Client: The target is a two-component system response regulator from the Bacteroidota/Chlorobiota group, possibly just one domain of it.

Its sequence is: MKKKILVIDDELSIRMLLENFLSKSYEVLTRNDGMEGIRFLEEGNMPDLIVADIQMPNMDGYDFIKNIRASGFFRDIPLVMLSGIESSQEKVKCLKLGANDYMVKPFNPEELAIRIELLLARK

The starting nanobody is: EVQLQASGGGLVQAGGSLRLSCAASRSIFSFISMGWYRQAPGKQRELVASIGRLGLIIYPDSVKGRFAISRDNAENTVYLQMNSLKPEDTAVYYCNTRTKDKEEFWGQGTQVTVSS

Folding the sequences together gives this model.
């Protein structure tokens, strides 16, 4: 049974890349903005890991992290954040809010897959 | 049939606070979400805050840090605490809910007026 990964990114090319690359090992579910990601979770869907863009329309990624970590239902889901701009301040902010990892676009999908595997291997 | 009763609007000076409430006619666990929208004259209705059945919250940037949504499950009521009010927040505020069947229900509006 494949682990489920929710990908939230407004860029179609990113969603397609990740869906194509990760679907070899995972069930990949995509949403194109943070509000639709929240609605997906509120419908009772429970992914094993979330990959989310920091800069999403309708909800920024920092608020997304805070939302997930404050939830008694979703608080333990591993979060990997993607960003279009390299900033040590933004990375520290994400990690302090509770993200498990942070990667800058453009990224190597093989590296992301390894980081996902490592996060999912922890119980 | 869902009935939503909104209250708590009024006139307030800039920088002030108001608390809106919205009571639902049935258990809020029958809804995926409840929330608040607002509409100023000549403008489209816009989301102000939403809270989901499982506790996830949405705020647009225009109110982040100033408004807080909460709910009381026993009273089937959601609240909107509005702080640091600005004249731009002047609008009719509507309570809204979505069911699992994707139906939406709207309360009557409550007027919020923020004077400078």
């Amino acid at each position: 049974m494949k682990k489920k990964i929710l990908v939230i990114d407004d860029e179609l090319s990113i969603r397609m890349l990740l869906e194509n690359f990760l679907s070899k090992s995972y069930e990949v579910l995509t949403r194109n903005d943070g509000m639709e990601g929240i609605r997906f979770l509120e419908e009772g869907n429970m992914p094993d890991l979330i990959v989310a863009d920091i800069q999403m329309p309708n909800m920024d990624g920092y608020d997304f992290i805070k939302n997930i970590r404050a939830s008694g239902f979703f608080r333990d889901i591993p979060l990997v954040m993607l960003s279009g701009i390299e900033s040590s301040q933004e990375k520290v902010k994400c990690l302090k809010l509770g993200a498990n990892d942070y990667m800058v676009k453009p990224f190597n999908p093989e590296e992301l897959a390894i980081r996902i595997e490592l996060l999912l291997a922890r119980k | 049939e869902v009935q939503l009763q909104a209250s708590g609007g009024g006139l307030v000076q800039a920088g002030g606070s108001l608390r809106l409430s919205c009571a639902a006619s049935r258990s809020i666990f029958s809804f995926i979400s409840m929330g608040w929208y607002r509409q100023a004259p000549g403008k489209q209705r816009e989301l102000v805050a939403s809270i989901g059945r499982l506790g996830l919250i949405i705020y647009p940037d225009s109110v982040k840090g100033r408004f807080a949504i909460s709910r009381d499950n026993a009273e089937n009521t959601v609240y909107l605490q509005m702080n640091s009010l600005k004249p731009e927040d002047t609008a009719v505020y509507y309570c809204n809910t979505r069911t699992k069947d994707k139906e939406e229900f709207w309360g009557q509006g409550t007027q919020v007026t923020v004077s400078s």

Where do they meet?

Consultant: The site spans the target's helical stretch from M35 to E43, with M59, D60, D63, N67, F73 and F74 nearby. The binder's CDR2 makes most of the contacts. Numbering is sequential along each chain and follows no antibody scheme. All structures and outcomes here are computed, not measured.

Client: The first trial makes R53Q, L54I, G55Q and L56P in CDR2. What happens?

Consultant: All four original residues hydrogen-bond through their backbones to target E42. L54 also rests against target E42, F73 and F74, and L56 against I38, L41, E42, N67 and F74. Predicted affinity is lower, and no reliable pose emerges. Proline lacks a backbone NH and may disrupt the bonding, but its effect is not isolated.

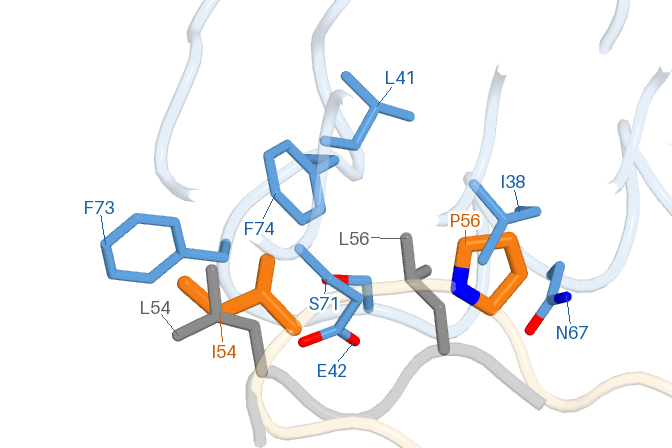
L54I and L56P overlaid on the earlier pose near target I38, E42, F73 and F74, with old side chains gray, new ones orange and target residues blue. These views use one predicted model apiece and draw its polar contacts as dashes; a bond that most other predictions lack is treated as absent in the text.

Client: What about S33T, in CDR1?

Consultant: S33 has no lasting contact with the target. The substitution is predicted to stabilize the complex, giving a new running best. T33 hydrogen-bonds to target R39 and touches E42. Binder R53 gains a bond to the target's E42 backbone, binder R98 forms a salt bridge with target E36, and binder S50 replaces I58 against target M35. The added methyl may help seat the loops.

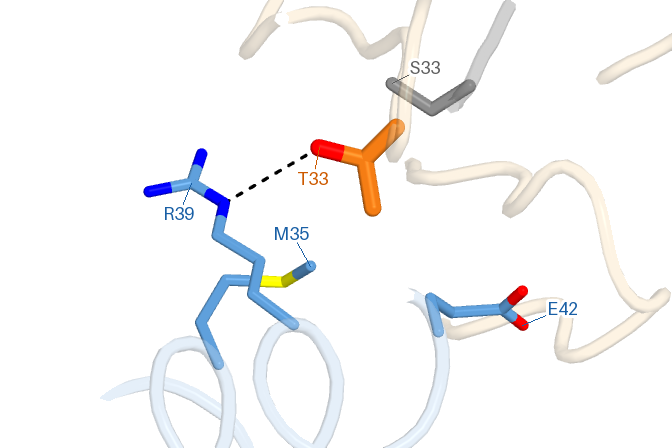
S33T beside target M35, R39 and E42.

Client: With T33 kept, how does I32W do?

Consultant: I32, also in CDR1, lies against target R39, E42 and E43. Tryptophan comes out behind in the prediction. Its placement is uncertain, though the ring may be too bulky here.

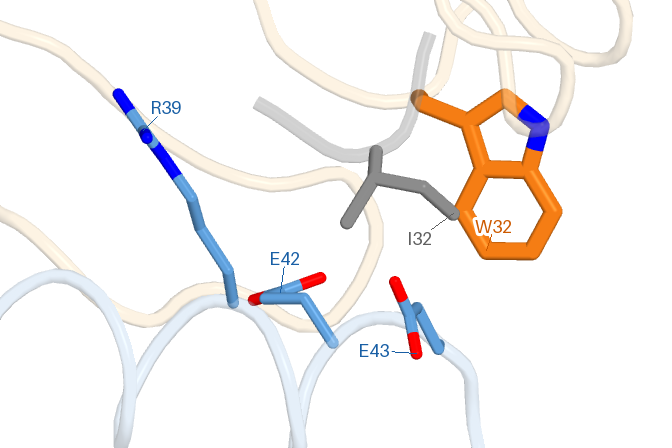
I32W beside target R39, E42 and E43.

Client: And I32L?

Consultant: This replaces the same isoleucine, against the same target residues, with its isomer. Predicted binding is reduced. There is no dependable pose to explain why; branching may matter in this sequence context.

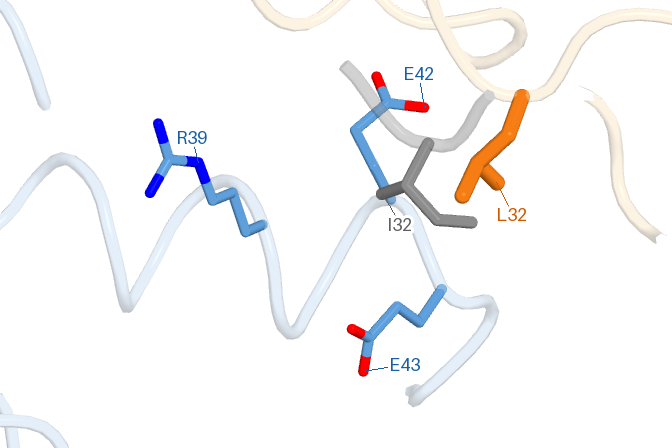
I32L with target R39, E42 and E43.

Client: What do T33V, R53G and G55V do together?

Consultant: T33 bonds to target R39 and touches E42, R53 bonds to target E42, and G55 now only grazes it. Predicted affinity is far lower, with no trustworthy pose. Losing the arginine side chain or crowding the glycine's place in the loop could each contribute.

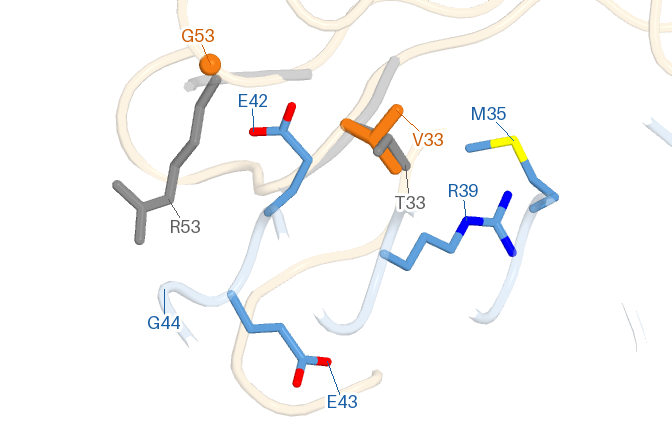
R53G and T33V overlaid on the earlier pose near target M35, R39 and E42.

Client: How about I32L, L54I and I57L?

Consultant: I32 meets target R39, E42 and E43, L54 meets target E42, F73 and F74, and the I57 backbone bonds to target N67. The variant is a much poorer predicted binder and cannot be placed reliably. All three swaps preserve size and hydrophobicity, which suggests that shape matters.

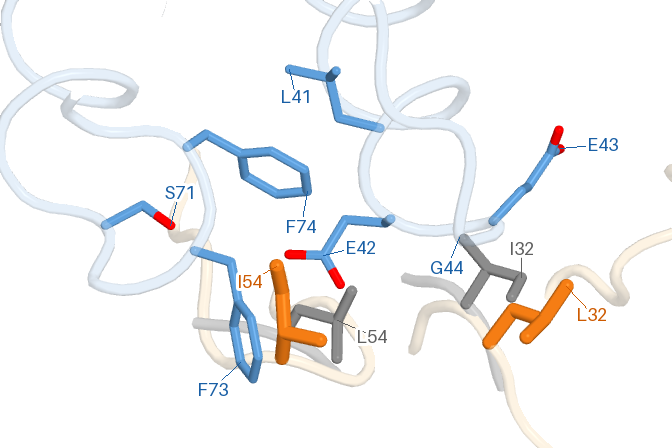
L54I and I32L near target E42, E43, F73 and F74.

Client: And I32Q, L54R and G55N?

Consultant: I32 lies along the target helix, L54 covers target F73 and F74, and G55 brushes target E42. The set is predicted to destabilize the complex greatly. The new contacts are unresolved, but polar replacements may sacrifice nonpolar packing.

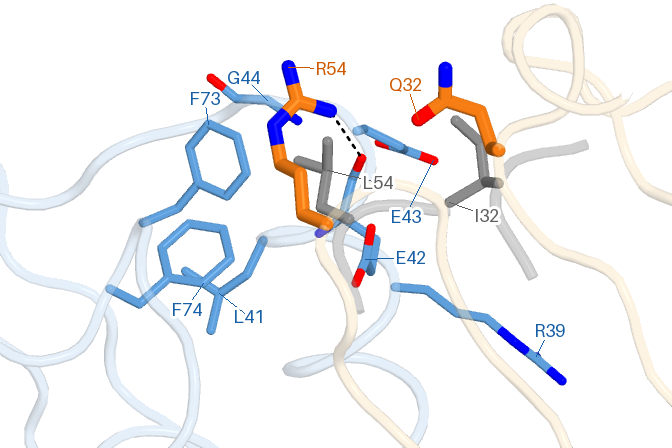
L54R and I32Q near target R39, E42, F73 and F74.

Client: What does T33Y do?

Consultant: T33 supplies a hydrogen bond to target R39 and contact with E42. Predicted binding is essentially unchanged, so threonine stays. Y33 leans on target R39, and binder I58 replaces S50 against target M35. Binder R98 loses its bridge to target E36, while binder D61 is no longer near the like-charged target D63. Gains and losses may cancel, and the bond to R39 appears dispensable.

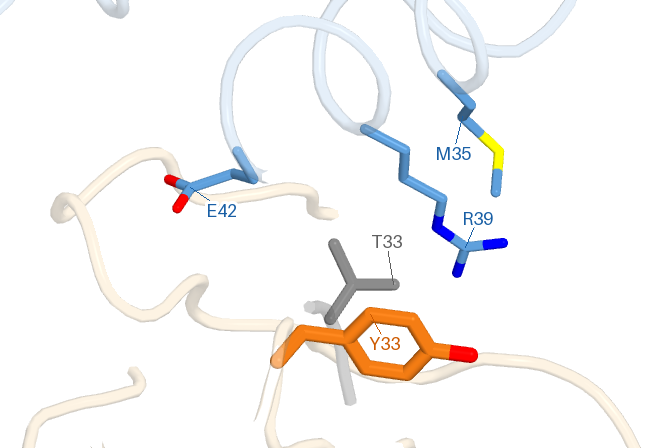
T33Y beside target M35, R39 and E42.

Client: What follows from R53K, G55R and I58D?

Consultant: R53 bonds to target E42, G55 skims it, and I58 sits against target I38, M59 and N67. This trial comes out far behind in the prediction, without a settled pose. Burying aspartate against mostly nonpolar residues is one plausible cost, though the other substitutions may share the blame.

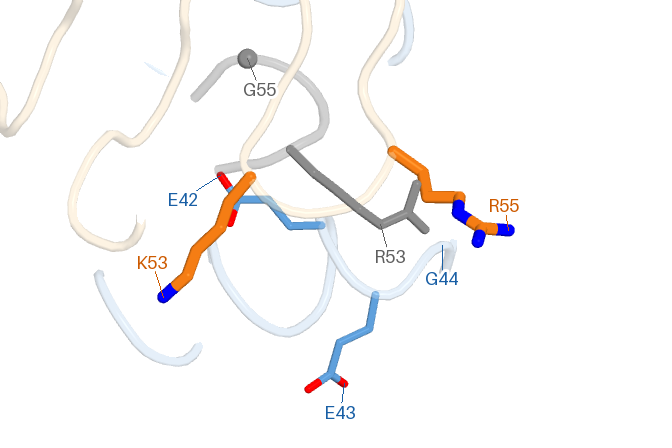
R53K and G55R near target E42, E43 and G44.

Client: And L54Y, G55E and L56V?

Consultant: All three original residues reach target E42. L54 also touches target F73 and F74, while L56 nestles among target I38, L41, N67, I68 and F74. Predicted affinity is lower. The geometry is uncertain, but valine may underfill that pocket, and glutamate may repel target E42.

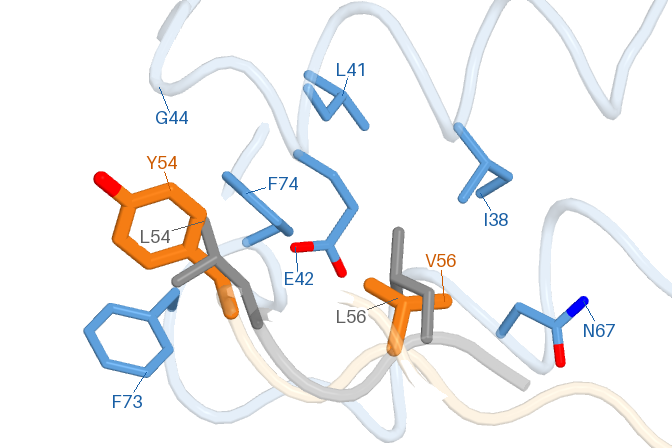
L56V and L54Y near target I38, L41, E42, F73 and F74.

Client: What about R53H alone?

Consultant: R53 bonds to target E42 through its own backbone and also reaches that residue's backbone. Histidine makes a poorer predicted binder, with no clear pose. Being shorter and mostly neutral, it probably suits this acidic end of the helix less well.

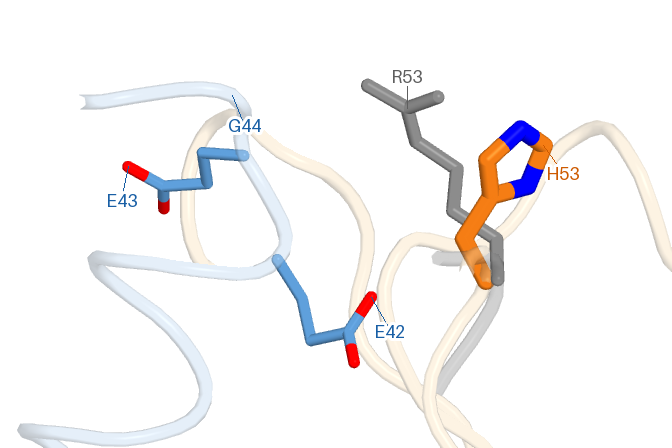
R53H overlaid on the earlier pose near target E42, E43 and G44.

Client: How does L54F fare?

Consultant: L54 touches target E42, F73 and F74, with a backbone bond to E42. Predicted binding is improved, and F54 joins T33 in the running best. It keeps those contacts and adds target G44, probably because a broad aromatic ring fits well beside two target phenylalanines. Elsewhere, T33 loses its bond to target R39, binder I58 takes over target M35 from S50, and binder D61 is no longer close to target D60.

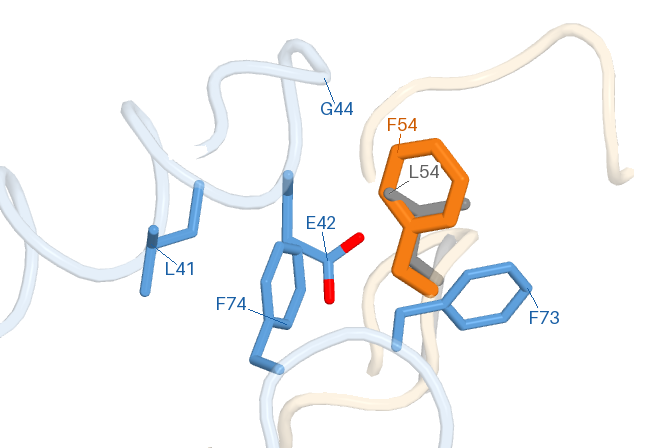
L54F beside target E42, G44, F73 and F74.

Client: In CDR3, what do R98E, K100L and E104N do?

Consultant: R98 sits near target R39, another positive charge, while K100 and E104 make no persistent contact. The trio comes out ahead in the prediction and is carried forward. E98 only just reaches target R39, and L100 and N104 stay unengaged. Relief of charge repulsion is a likely reason, although no trial tests R98E alone.

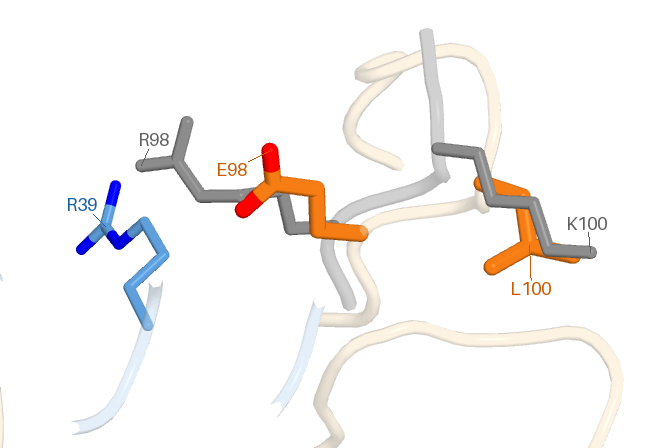
R98E and K100L with target R39.

Client: What about F31L, I32L, I57V and K102G?

Consultant: F31 has no regular partner, I32 now touches target E42 and E43, the I57 backbone bonds to target N67, and K102 forms a salt bridge with target E43. Predicted affinity is higher, so all four enter the running best. L32 and V57 preserve the earlier contacts, while L31 and G102 make no stable ones. The contacts do not explain the gain: a salt bridge disappears, and I32L alone is unfavorable in the earlier background.

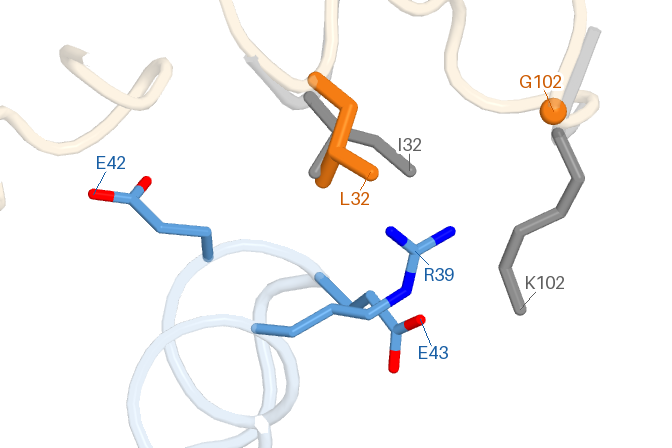
I32L and K102G near target R39, E42 and E43.

Client: What happens with L56H?

Consultant: L56 fills the pocket lined by target I38, L41, N67, I68 and F74, and bonds to E42. Predicted binding is sharply reduced, and no credible pose remains. A polar ring probably fits this largely hydrophobic pocket badly.

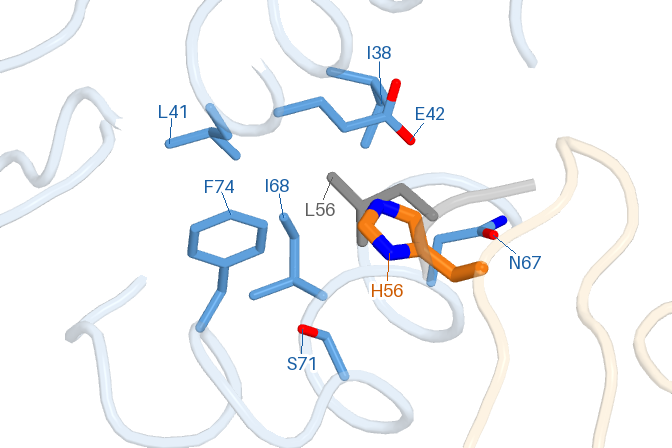
L56H among target I38, L41, N67, I68 and F74.

Client: And F54R?

Consultant: F54 lies against target E42, G44, F73 and F74. Arginine is predicted to destabilize the complex strongly. R54 keeps the backbone bond to target E42 and still touches G44, F73 and F74, but no longer packs against E42. A flexible, charged side chain seems a poor substitute for a ring on this aromatic patch.

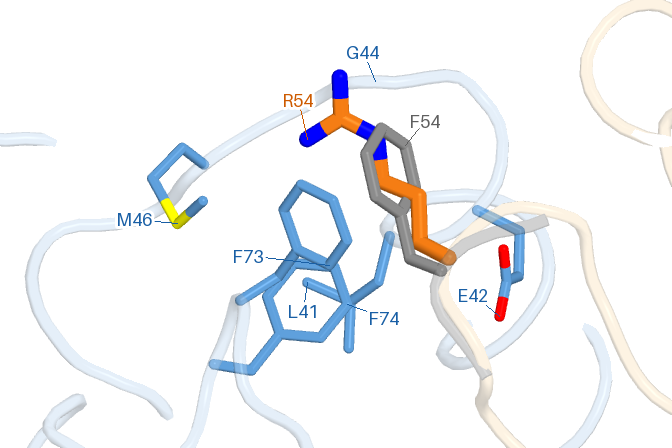
F54R beside target E42, G44, F73 and F74.

Client: Which design is best overall?

Consultant: The one carrying F31L, I32L, S33T, L54F, I57V, R98E, K100L, K102G and E104N. It is a far better predicted binder than the start, with a confidently modelled interface in which binder E98 forms a salt bridge with target R39.

Its sequence is: EVQLQASGGGLVQAGGSLRLSCAASRSIFSLLTMGWYRQAPGKQRELVASIGRFGLVIYPDSVKGRFAISRDNAENTVYLQMNSLKPEDTAVYYCNTETLDGENFWGQGTQVTVSS

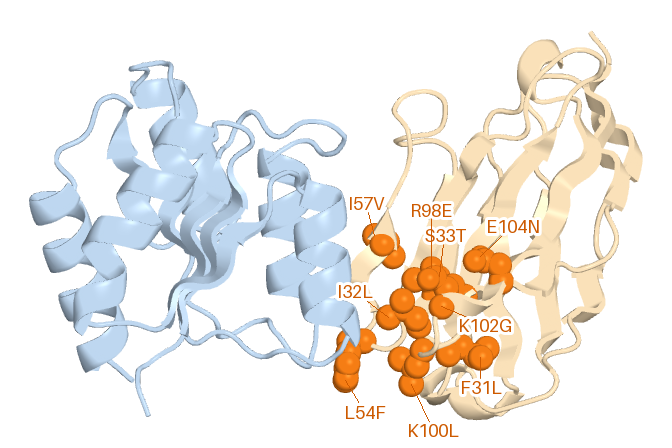
The whole final complex, with the target pale blue, the binder pale orange and side chains that differ from the start as orange spheres.

Client: So what does this target want from a binder?

Consultant: The predictions favor a CDR2 whose backbone grips target E42 from positions 53 to 56 and target N67 from position 57. They favor arginine at 53 for the target backbone at E42 and E43, phenylalanine at 54 against target F73 and F74, and leucine at 56 in the hydrophobic pocket. Binder G55 and I58, the latter against target M35 and I38, seem worth keeping, though neither is varied alone.

Around that core, the best model has an aliphatic residue at 32, glutamate at 98 facing target R39, and binder K64 paired with target D63. At 33, threonine is preferred to serine, and tyrosine does about as well as threonine. The predictions disfavor tryptophan at 32, histidine at 53 or 56, and arginine at 54, and every trial that changes several CDR2 residues at once comes out behind.